Client: Which surface of the target does this nanobody cover?

The target, bacterial RS21-C6 protein: MAHLKDKPTLTDLQQYMDAVCKERGWNTNNPLETFLLFSEEIGELAKAIRNHRGLYQEAAKANQKSVSIRQNLEEEFADVLGYILDLANQLDINLEQAFRDKEAVNEKREWS

The starting nanobody: QWQLVESGGGLVQAGGSLRLSCTASGFPVTSRIMGWYRQTAGNEREWVAFIFVYGSINYADSVKGRFTISRDNAKNTVYLQMNSLKPEDTAVYYCATSIKFSHGLNSWGQGTPVTVSS

Here is the predicted structure of the unmutated complex.
Amino acid sequence: MAHLKDKPTLTDLQQYMDAVCKERGWNTNNPLETFLLFSEEIGELAKAIRNHRGLYQEAAKANQKSVSIRQNLEEEFADVLGYILDLANQLDINLEQAFRDKEAVNEKREWS
Amino acid sequence: QWQLVESGGGLVQAGGSLRLSCTASGFPVTSRIMGWYRQTAGNEREWVAFIFVYGSINYADSVKGRFTISRDNAKNTVYLQMNSLKPEDTAVYYCATSIKFSHGLNSWGQGTPVTVSS
């Protein structure tokens, strides 16, 4: 069984997700299908965000609901992140390095 | 409201074949990841085969080349054709579905026992 470190780096998260996908049978090696599933999950996150907004408008009536709504929002963020990690693994992208390289380019462009 | 009903389990000799069926009600089998797990006594359930929403299929290494998963959309049914059965395949087989990337499956059937005698 794969184990997640207490304070994982982004690389640790990618390695953990790769192991988990293999253990659970989710290692399909089909990035187009993974992207479509990820796109559907973005819709679920959007719904969770909308429900969170409704909580602010009805806070006095929604105290018991707020725990459930908060938990669902957290779960959707985790699911979306999981898909990004999985998709990066399937395409052999190191997310930390890609982010660092892009930020280096952006810093050079700020002169304008 | 949602139900999964397995059938097709039984007792079979080593080298034999069985076909398991899982009929879903309440949702189309094409709208979710559908698959099979199995559980031997005293062990955790282990995945066997999955068919994904857009058609990708994955098999556990222990069953590759022997088992085939398929679905019949008109009957809203998923099948597991099990060939060249071994005593190690003895387990309770569960049809399952998942709609999230999360750790757990969302729904299970009641299970159908398979015994492979040597």
């Amino acid at each position: 069984m794969a184990h997640l470190k207490d304070k994982p780096t982004l690389t640790d998260l990618q390695q953990y997700m790769d192991a988990v996908c293999k253990e659970r049978g989710w290692n399909t090696n089909n990035p187009l299908e993974t992207f479509l599933l990820f796109s559907e999950e973005i819709g679920e996150l959007a719904k969770a965000i909308r429900n969170h907004r409704g909580l602010y408008q009805e806070a006095a009536k929604a105290n018991q609901k707020s725990v459930s709504i908060r938990q669902n929002l957290e779960e959707e963020f985790a699911d979306v992140l999981g898909y990004i990690l999985d998709l990066a693994n399937q395409l052999d992208i190191n997310l930390e390095q890609a982010f660092r390289d892009k930020e280096a380019v952006n810093e050079k462009r700020e002169w304008s | 409201q949602w139900q999964l009903v397995e059938s097709g389990g039984g007792l079979v000799q080593a080298g034999g074949s069985l076909r398991l069926s899982c009929t879903a009600s309440g949702f189309p089998v094409t709208s979710r990841i559908m698959g099979w797990y199995r559980q031997t006594a005293g062990n955790e359930r282990e995945w066997v085969a999955f068919i994904f929403v857009y058609g990708s299929i994955n098999y556990a290494d222990s069953v590759k080349g022997r088992f085939t998963i398929s679905r019949d959309n008109a009957k809203n049914t998923v099948y597991l054709q099990m060939n060249s059965l071994k005593p190690e395949d003895t387990a309770v087989y569960y049809c399952a579905t998942s709609i999230k990337f999360s750790h757990g499956l969302n729904s299970w059937g009641q299970g159908t026992p398979v015994t492979v005698s040597s």

Consultant: It covers a loop around target W26 and neighbouring helices that mix hydrophobic and acidic side chains. Every structure and effect on binding here is a computational prediction, not a measurement. Numbering is sequential along each chain, rather than by an antibody scheme.

Client: Binder I99, in CDR3, only grazes target E41. Where does I to R at position 99 belong: stronger binder, weaker binder, or no change?

Consultant: Stronger binder, as predicted, so it becomes the running best. R99 forms a salt bridge with E41, and binder H103 gains a hydrogen bond to target E75. A long, positive side chain probably suits this acidic patch.

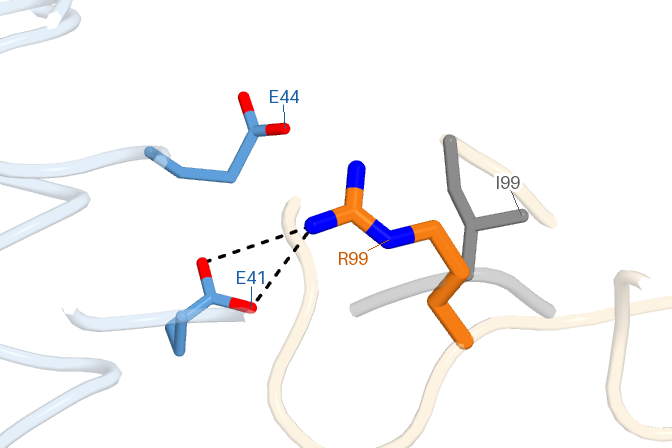
I to R at position 99 near target E41 and E44, with the old side chain gray, the new one orange and target residues blue. These views use one predicted model apiece and draw its polar contacts as dashes; a bond that most other predictions lack is treated as absent in the text.

Client: Binder N58 hydrogen-bonds to target G25 and N27, while binder K100 now lies against target W26 and Y83 and pairs with D86. Should I worry about N to S at position 58 with K to T at position 100?

Consultant: Yes, binding is predicted to worsen greatly, and the running best stands. No reliable pose emerges. The shorter side chains may fail to reach their partners, but neither mutation can be blamed alone.

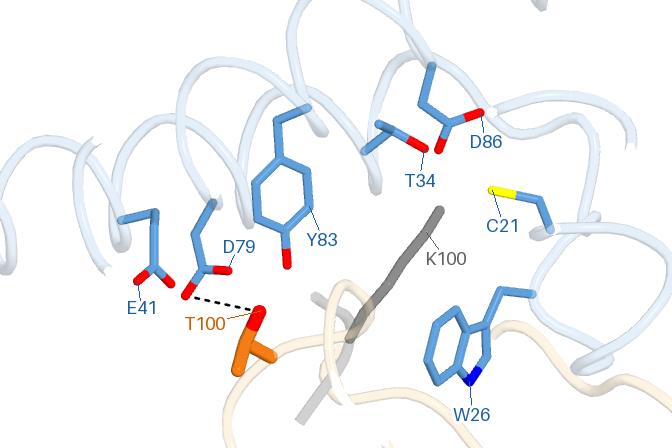
K to T at position 100, with target residues including W26, Y83 and D86.

Client: Binder F52 rests on target W26 and T28. Does F to H at position 52 improve on the running best?

Consultant: No, predicted binding declines sharply, so F52 stays. The binder cannot be placed with confidence. Histidine is smaller and more polar, and likely a poor substitute for a hydrophobic ring against tryptophan.

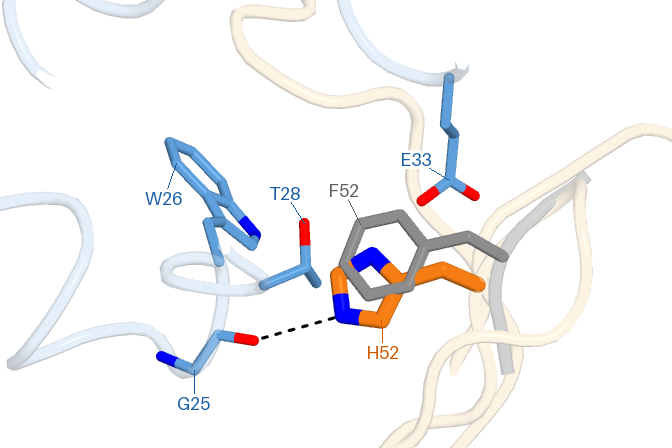
F to H at position 52, with target G25, W26, T28 and E33.

Client: Binder Y54 contacts target E33, L36, L37 and E40; binder S56 contacts target T28, N30 and E33; binder S102 brushes target D79. Do Y to F at position 54, S to M at position 56 and S to N at position 102 together do anything?

Consultant: Yes, they weaken predicted binding severely and are dropped. There is no dependable pose to inspect, though losing the hydrogen-bonding hydroxyls of Y54 and S56 could contribute.

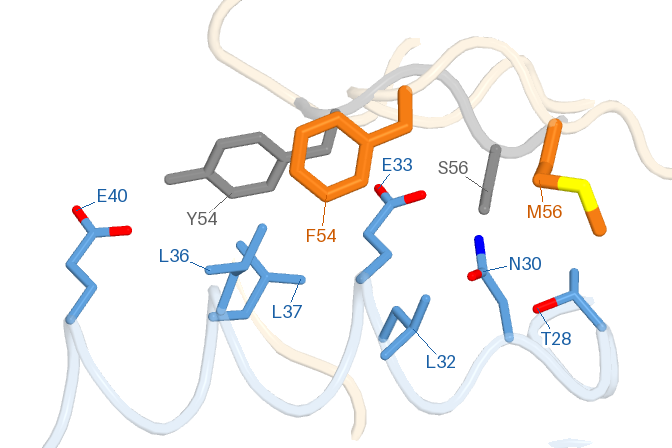
Y to F at position 54 and S to M at position 56, near target N30, E33, L37 and E40.

Client: Binder V53 touches target L37, and binder S98 has no lasting contact. Assume V to L at position 53 and S to V at position 98. Is binding predicted to drop?

Consultant: No, it is predicted to rise, and both carry forward. L53 packs against target E33 and L37, with a backbone hydrogen bond to E33, while V98 skims target W26. Binder R32 gains a salt bridge to target E40, and binder I33 and F52 reach L37 and E33 respectively. Binder Y54 gives up its packing on L36 and L37 and its bond to E40. The benefit may come from this wider resettling.

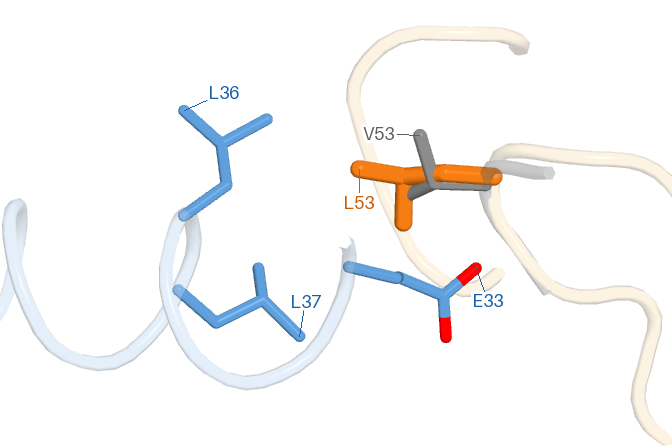
V to L at position 53, with the old binder laid onto the new pose, beside target E33, L36 and L37.

Client: Besides those L53 contacts, binder R99 pairs with target E41, and binder F101 nestles among target M17, W26, G82, Y83 and D86. Is L to Y at position 53, with R to V at position 99 and F to Y at position 101, stronger, weaker or unchanged?

Consultant: Much weaker, by prediction, and not kept. No trustworthy pose results. Losing the salt bridge or crowding position 53 might be responsible, but the effects cannot be separated.

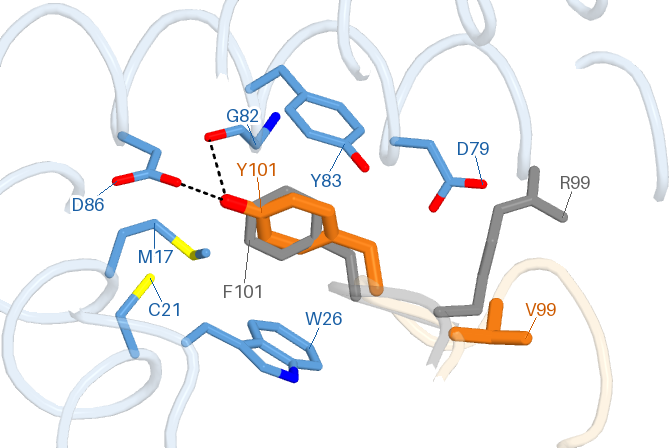
F to Y at position 101 and R to V at position 99, near target M17, W26, Y83 and D86.

Client: Binder F52, L53 and Y54 all touch target E33, with F52 also on W26 and T28, and L53 on L37. Might F to N at position 52, L to R at position 53 and Y to D at position 54 wreck binding?

Consultant: Yes, it is expected to be far worse, so the running best holds. The pose is uncertain. Plausibly, these polar replacements strip CDR2 of its hydrophobic packing, and D54 brings a negative charge near E33.

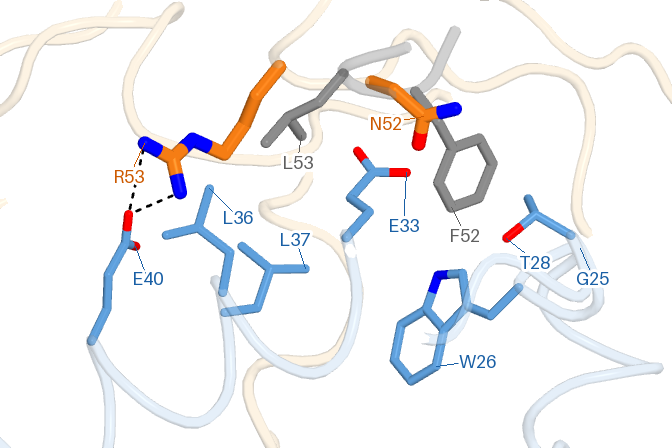
L to R at position 53 and F to N at position 52, near target W26, T28, E33 and L37.

Client: Binder K100, F101 and H103 all touch target W26, the first two also meet Y83, and K100 pairs with D86. Does a variant with K to I at position 100, F to H at position 101 and H to E at position 103 beat the running best?

Consultant: No, computed binding is on a par, and it is not adopted. I100 packs against target W26, L37 and Y83, H101 occupies the same pocket and hydrogen-bonds to D86, and E103 still touches W26. These contacts may offset the lost salt bridges of binder K100 and R32 and the lost backbone bond of binder Y54. A charge at position 100 seems dispensable in this combination.

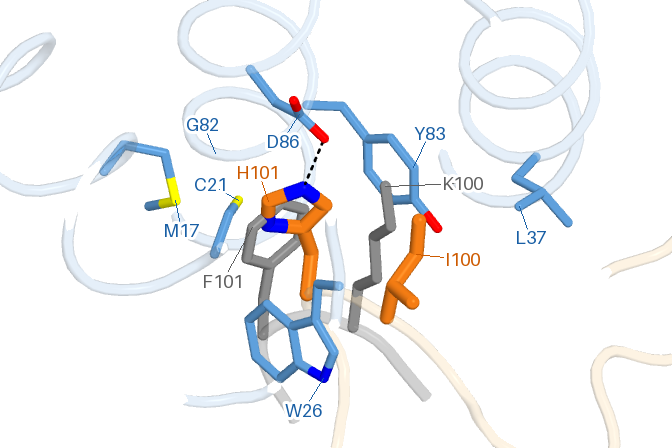
F to H at position 101 and K to I at position 100, near target W26, L37, Y83 and D86.

Client: Binder R32 and K100 pair with target E40 and D86 respectively, and binder S56 now just grazes target T28. Is there any effect from R to H at position 32, S to K at position 56 and K to N at position 100?

Consultant: Yes, modelled binding weakens greatly, and none is retained. H32 has no stable contact, K56 lies on T28, and N100 keeps target Y83 but trades W26 and D86 for a hydrogen bond to D79. Binder L53, Y54 and N58 also lose contacts. Giving up both salt bridges without enough replacement packing is a likely cause.

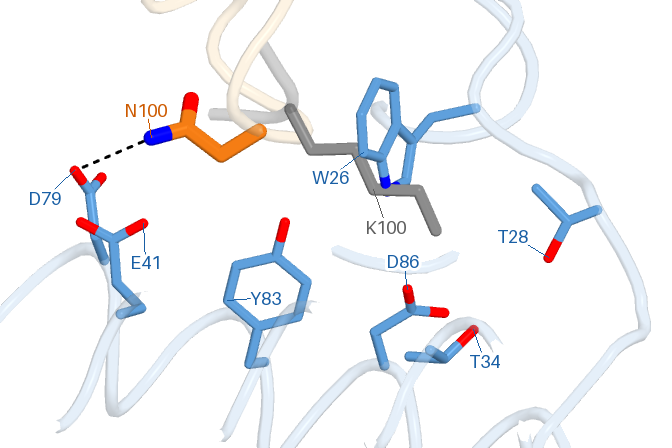
K to N at position 100, with target residues including W26, D79, Y83 and D86.

Client: Binder S102 hydrogen-bonds to target D79. With S to A at position 102, would binding drop?

Consultant: No, it is predicted to stay level, and S102 remains. A102 hardly reaches D79, suggesting that this hydrogen bond adds little.

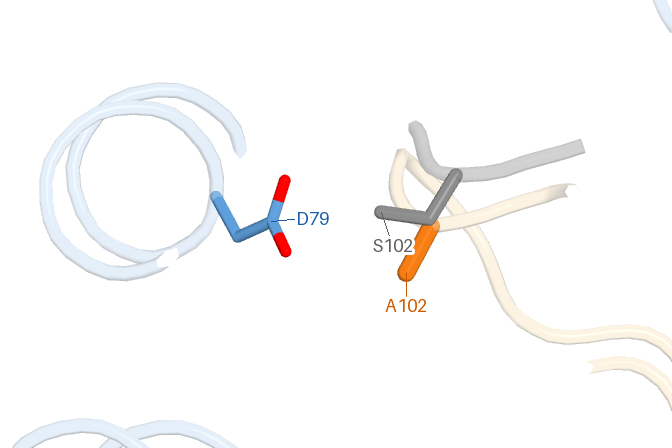
S to A at position 102, beside target D79.

Client: Binder S56 skims target T28, binder H103 rests on target W26, and binder L105 has no consistent partner. How would you class S to H at position 56, H to P at position 103 and L to K at position 105: stronger, weaker or unchanged?

Consultant: Stronger, in the prediction, making this the running best. K105 forms salt bridges with target E41, E76 and D79. H56 packs against T28 and bonds to the backbone of target N27, P103 stays on W26, and binder N58 adds packing on target G25. A lysine among acids is an appealing explanation, though no variant isolates it.

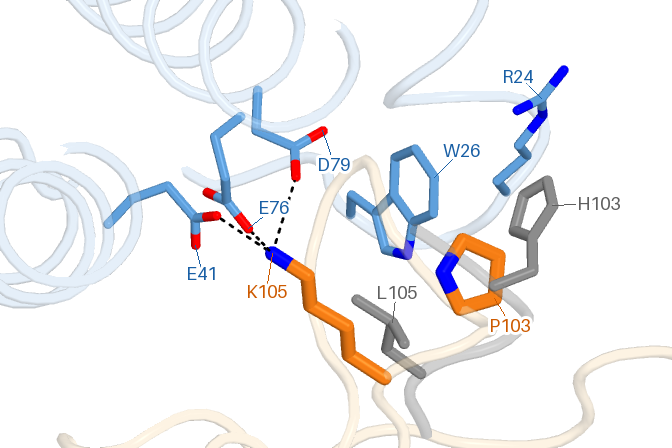
L to K at position 105 and H to P at position 103, near target W26, E41, E76 and D79.

Client: Binder Y54 leans on target E33, while binder F101 and P103 both touch target W26. Should Y to R at position 54, F to Y at position 101 and P to L at position 103 concern me?

Consultant: Yes, binding is predicted to worsen, so they are set aside. Y101 stays in the pocket and hydrogen-bonds to target D86, but R54 keeps only its backbone bond to E33, and L103 loses W26. The lost packing may outweigh the added bond.

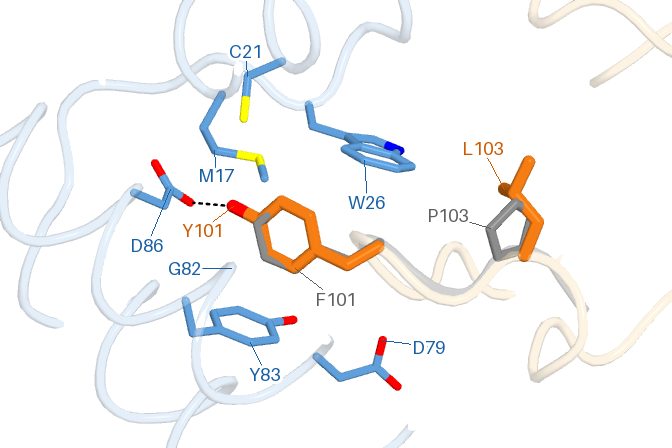
F to Y at position 101 and P to L at position 103, near target M17, W26, Y83 and D86.

Client: Binder N58 bonds to target G25 and N27, and binder K105 bridges target E41, E76 and D79. Does N to D at position 58 with K to A at position 105 improve on the running best?

Consultant: No, predicted binding declines steeply, and both are discarded. No pose is convincing. Each mutation makes the binder more negative against an acidic surface, which probably hurts, and alanine cannot form salt bridges.

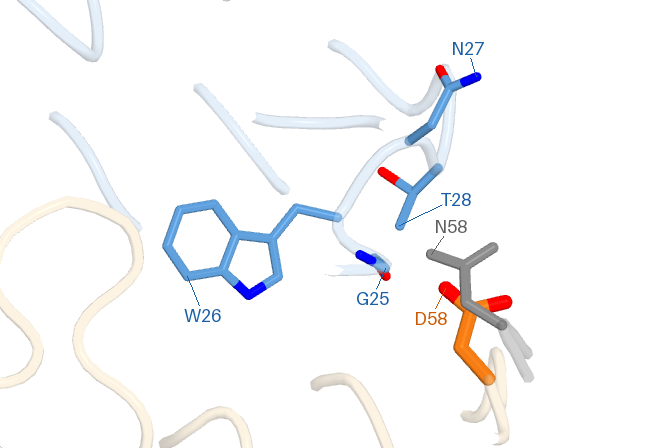
N to D at position 58, with target G25, W26, N27 and T28.

Client: Binder Y54 contacts target E33, binder H56 holds target N27 and T28, and binder S102 bonds to target D79. Do Y to H at position 54, H to N at position 56 and S to L at position 102 change anything?

Consultant: Yes, they weaken computed binding and are not kept. H54 adds hydrogen bonds to target N30 and E33, and L102 lies against D79, but N56 merely brushes T28. Binder N58 and F101 lose packing on target G25 and C21 respectively. A looser hold on the target loop may explain it.

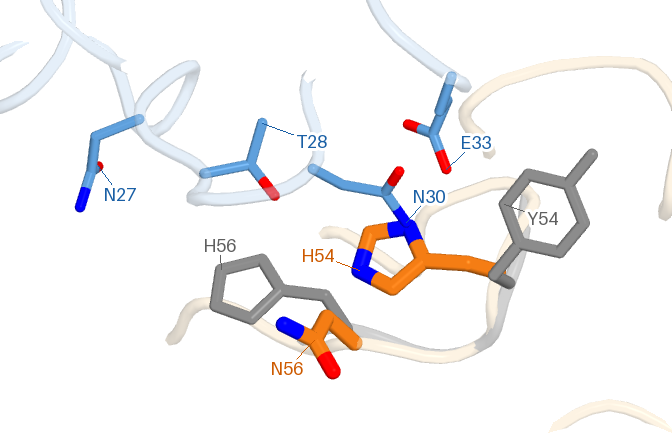
Y to H at position 54 and H to N at position 56, with target N27, T28, N30 and E33.

Client: Binder Y54 sits on target E33, and binder N58 grips target G25 and N27. Given Y to R at position 54 and N to A at position 58, is binding expected to drop?

Consultant: Yes, it is predicted to drop a long way, leaving the running best in place. R54 only grazes target N30 and E33, and A58 scarcely meets G25. Lost hydrogen bonds and packing at either position could be the reason.

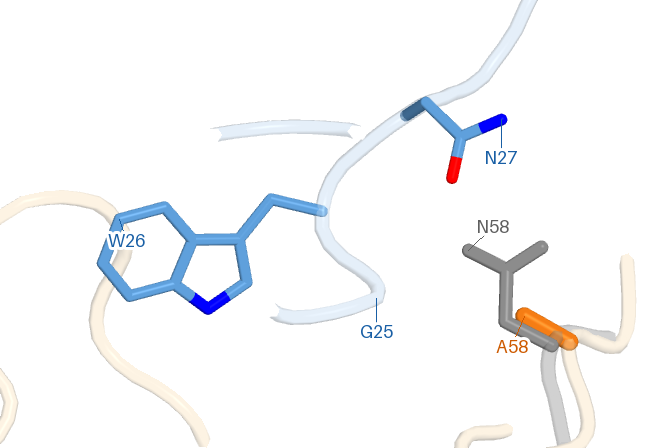
N to A at position 58, with target G25, W26 and N27.

Client: And N to Y at position 58 alone, replacing the side chain bonded to target G25 and N27: stronger, weaker or no change?

Consultant: Far weaker, as modelled, so N58 stays. Y58 packs against target N27 and T28 and bonds to the T28 backbone. However, binder F50 and F52 come off target W26, and binder H56 loses its bond to N27. The bulky ring seems to disturb how CDR2 fits the loop.

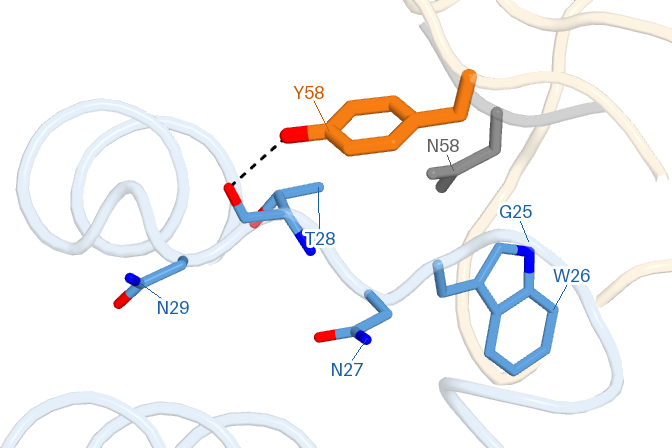
N to Y at position 58, with target G25, W26, N27, T28 and N29.

Client: Which design is best overall?

Consultant: The one carrying L53, H56, V98, R99, P103 and K105. It is predicted to bind far better than the start, with a confidently modelled interface.

Its sequence: QWQLVESGGGLVQAGGSLRLSCTASGFPVTSRIMGWYRQTAGNEREWVAFIFLYGHINYADSVKGRFTISRDNAKNTVYLQMNSLKPEDTAVYYCATVRKFSPGKNSWGQGTPVTVSS

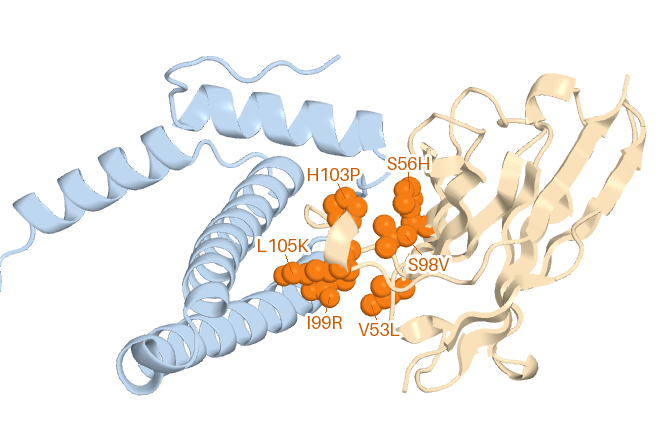
The whole final complex, with the target pale blue, the binder pale orange and side chains that differ from the start as orange spheres.

Client: What does this target want from a binder?

Consultant: At the target loop from G25 to T28, the predictions favor a hydrophobic ring at binder position 52 and a compact, hydrogen-bonding asparagine at 58, each supported by a single mutation. They also favor positive side chains facing target E41, E76 and D79: binder R99 and probably K105. Like K105, binder L53 against target L37 and binder H56 on the loop have support only in combination.

Around target W26 and Y83, they favor a sizeable packing side chain at binder position 100 and a ring at 101, while 102 tolerates alanine. They disfavor histidine at 52 and tyrosine at 58, along with combinations that replace binder Y54, strip CDR2 of hydrophobic packing, or remove the positive charge at 99 or 105.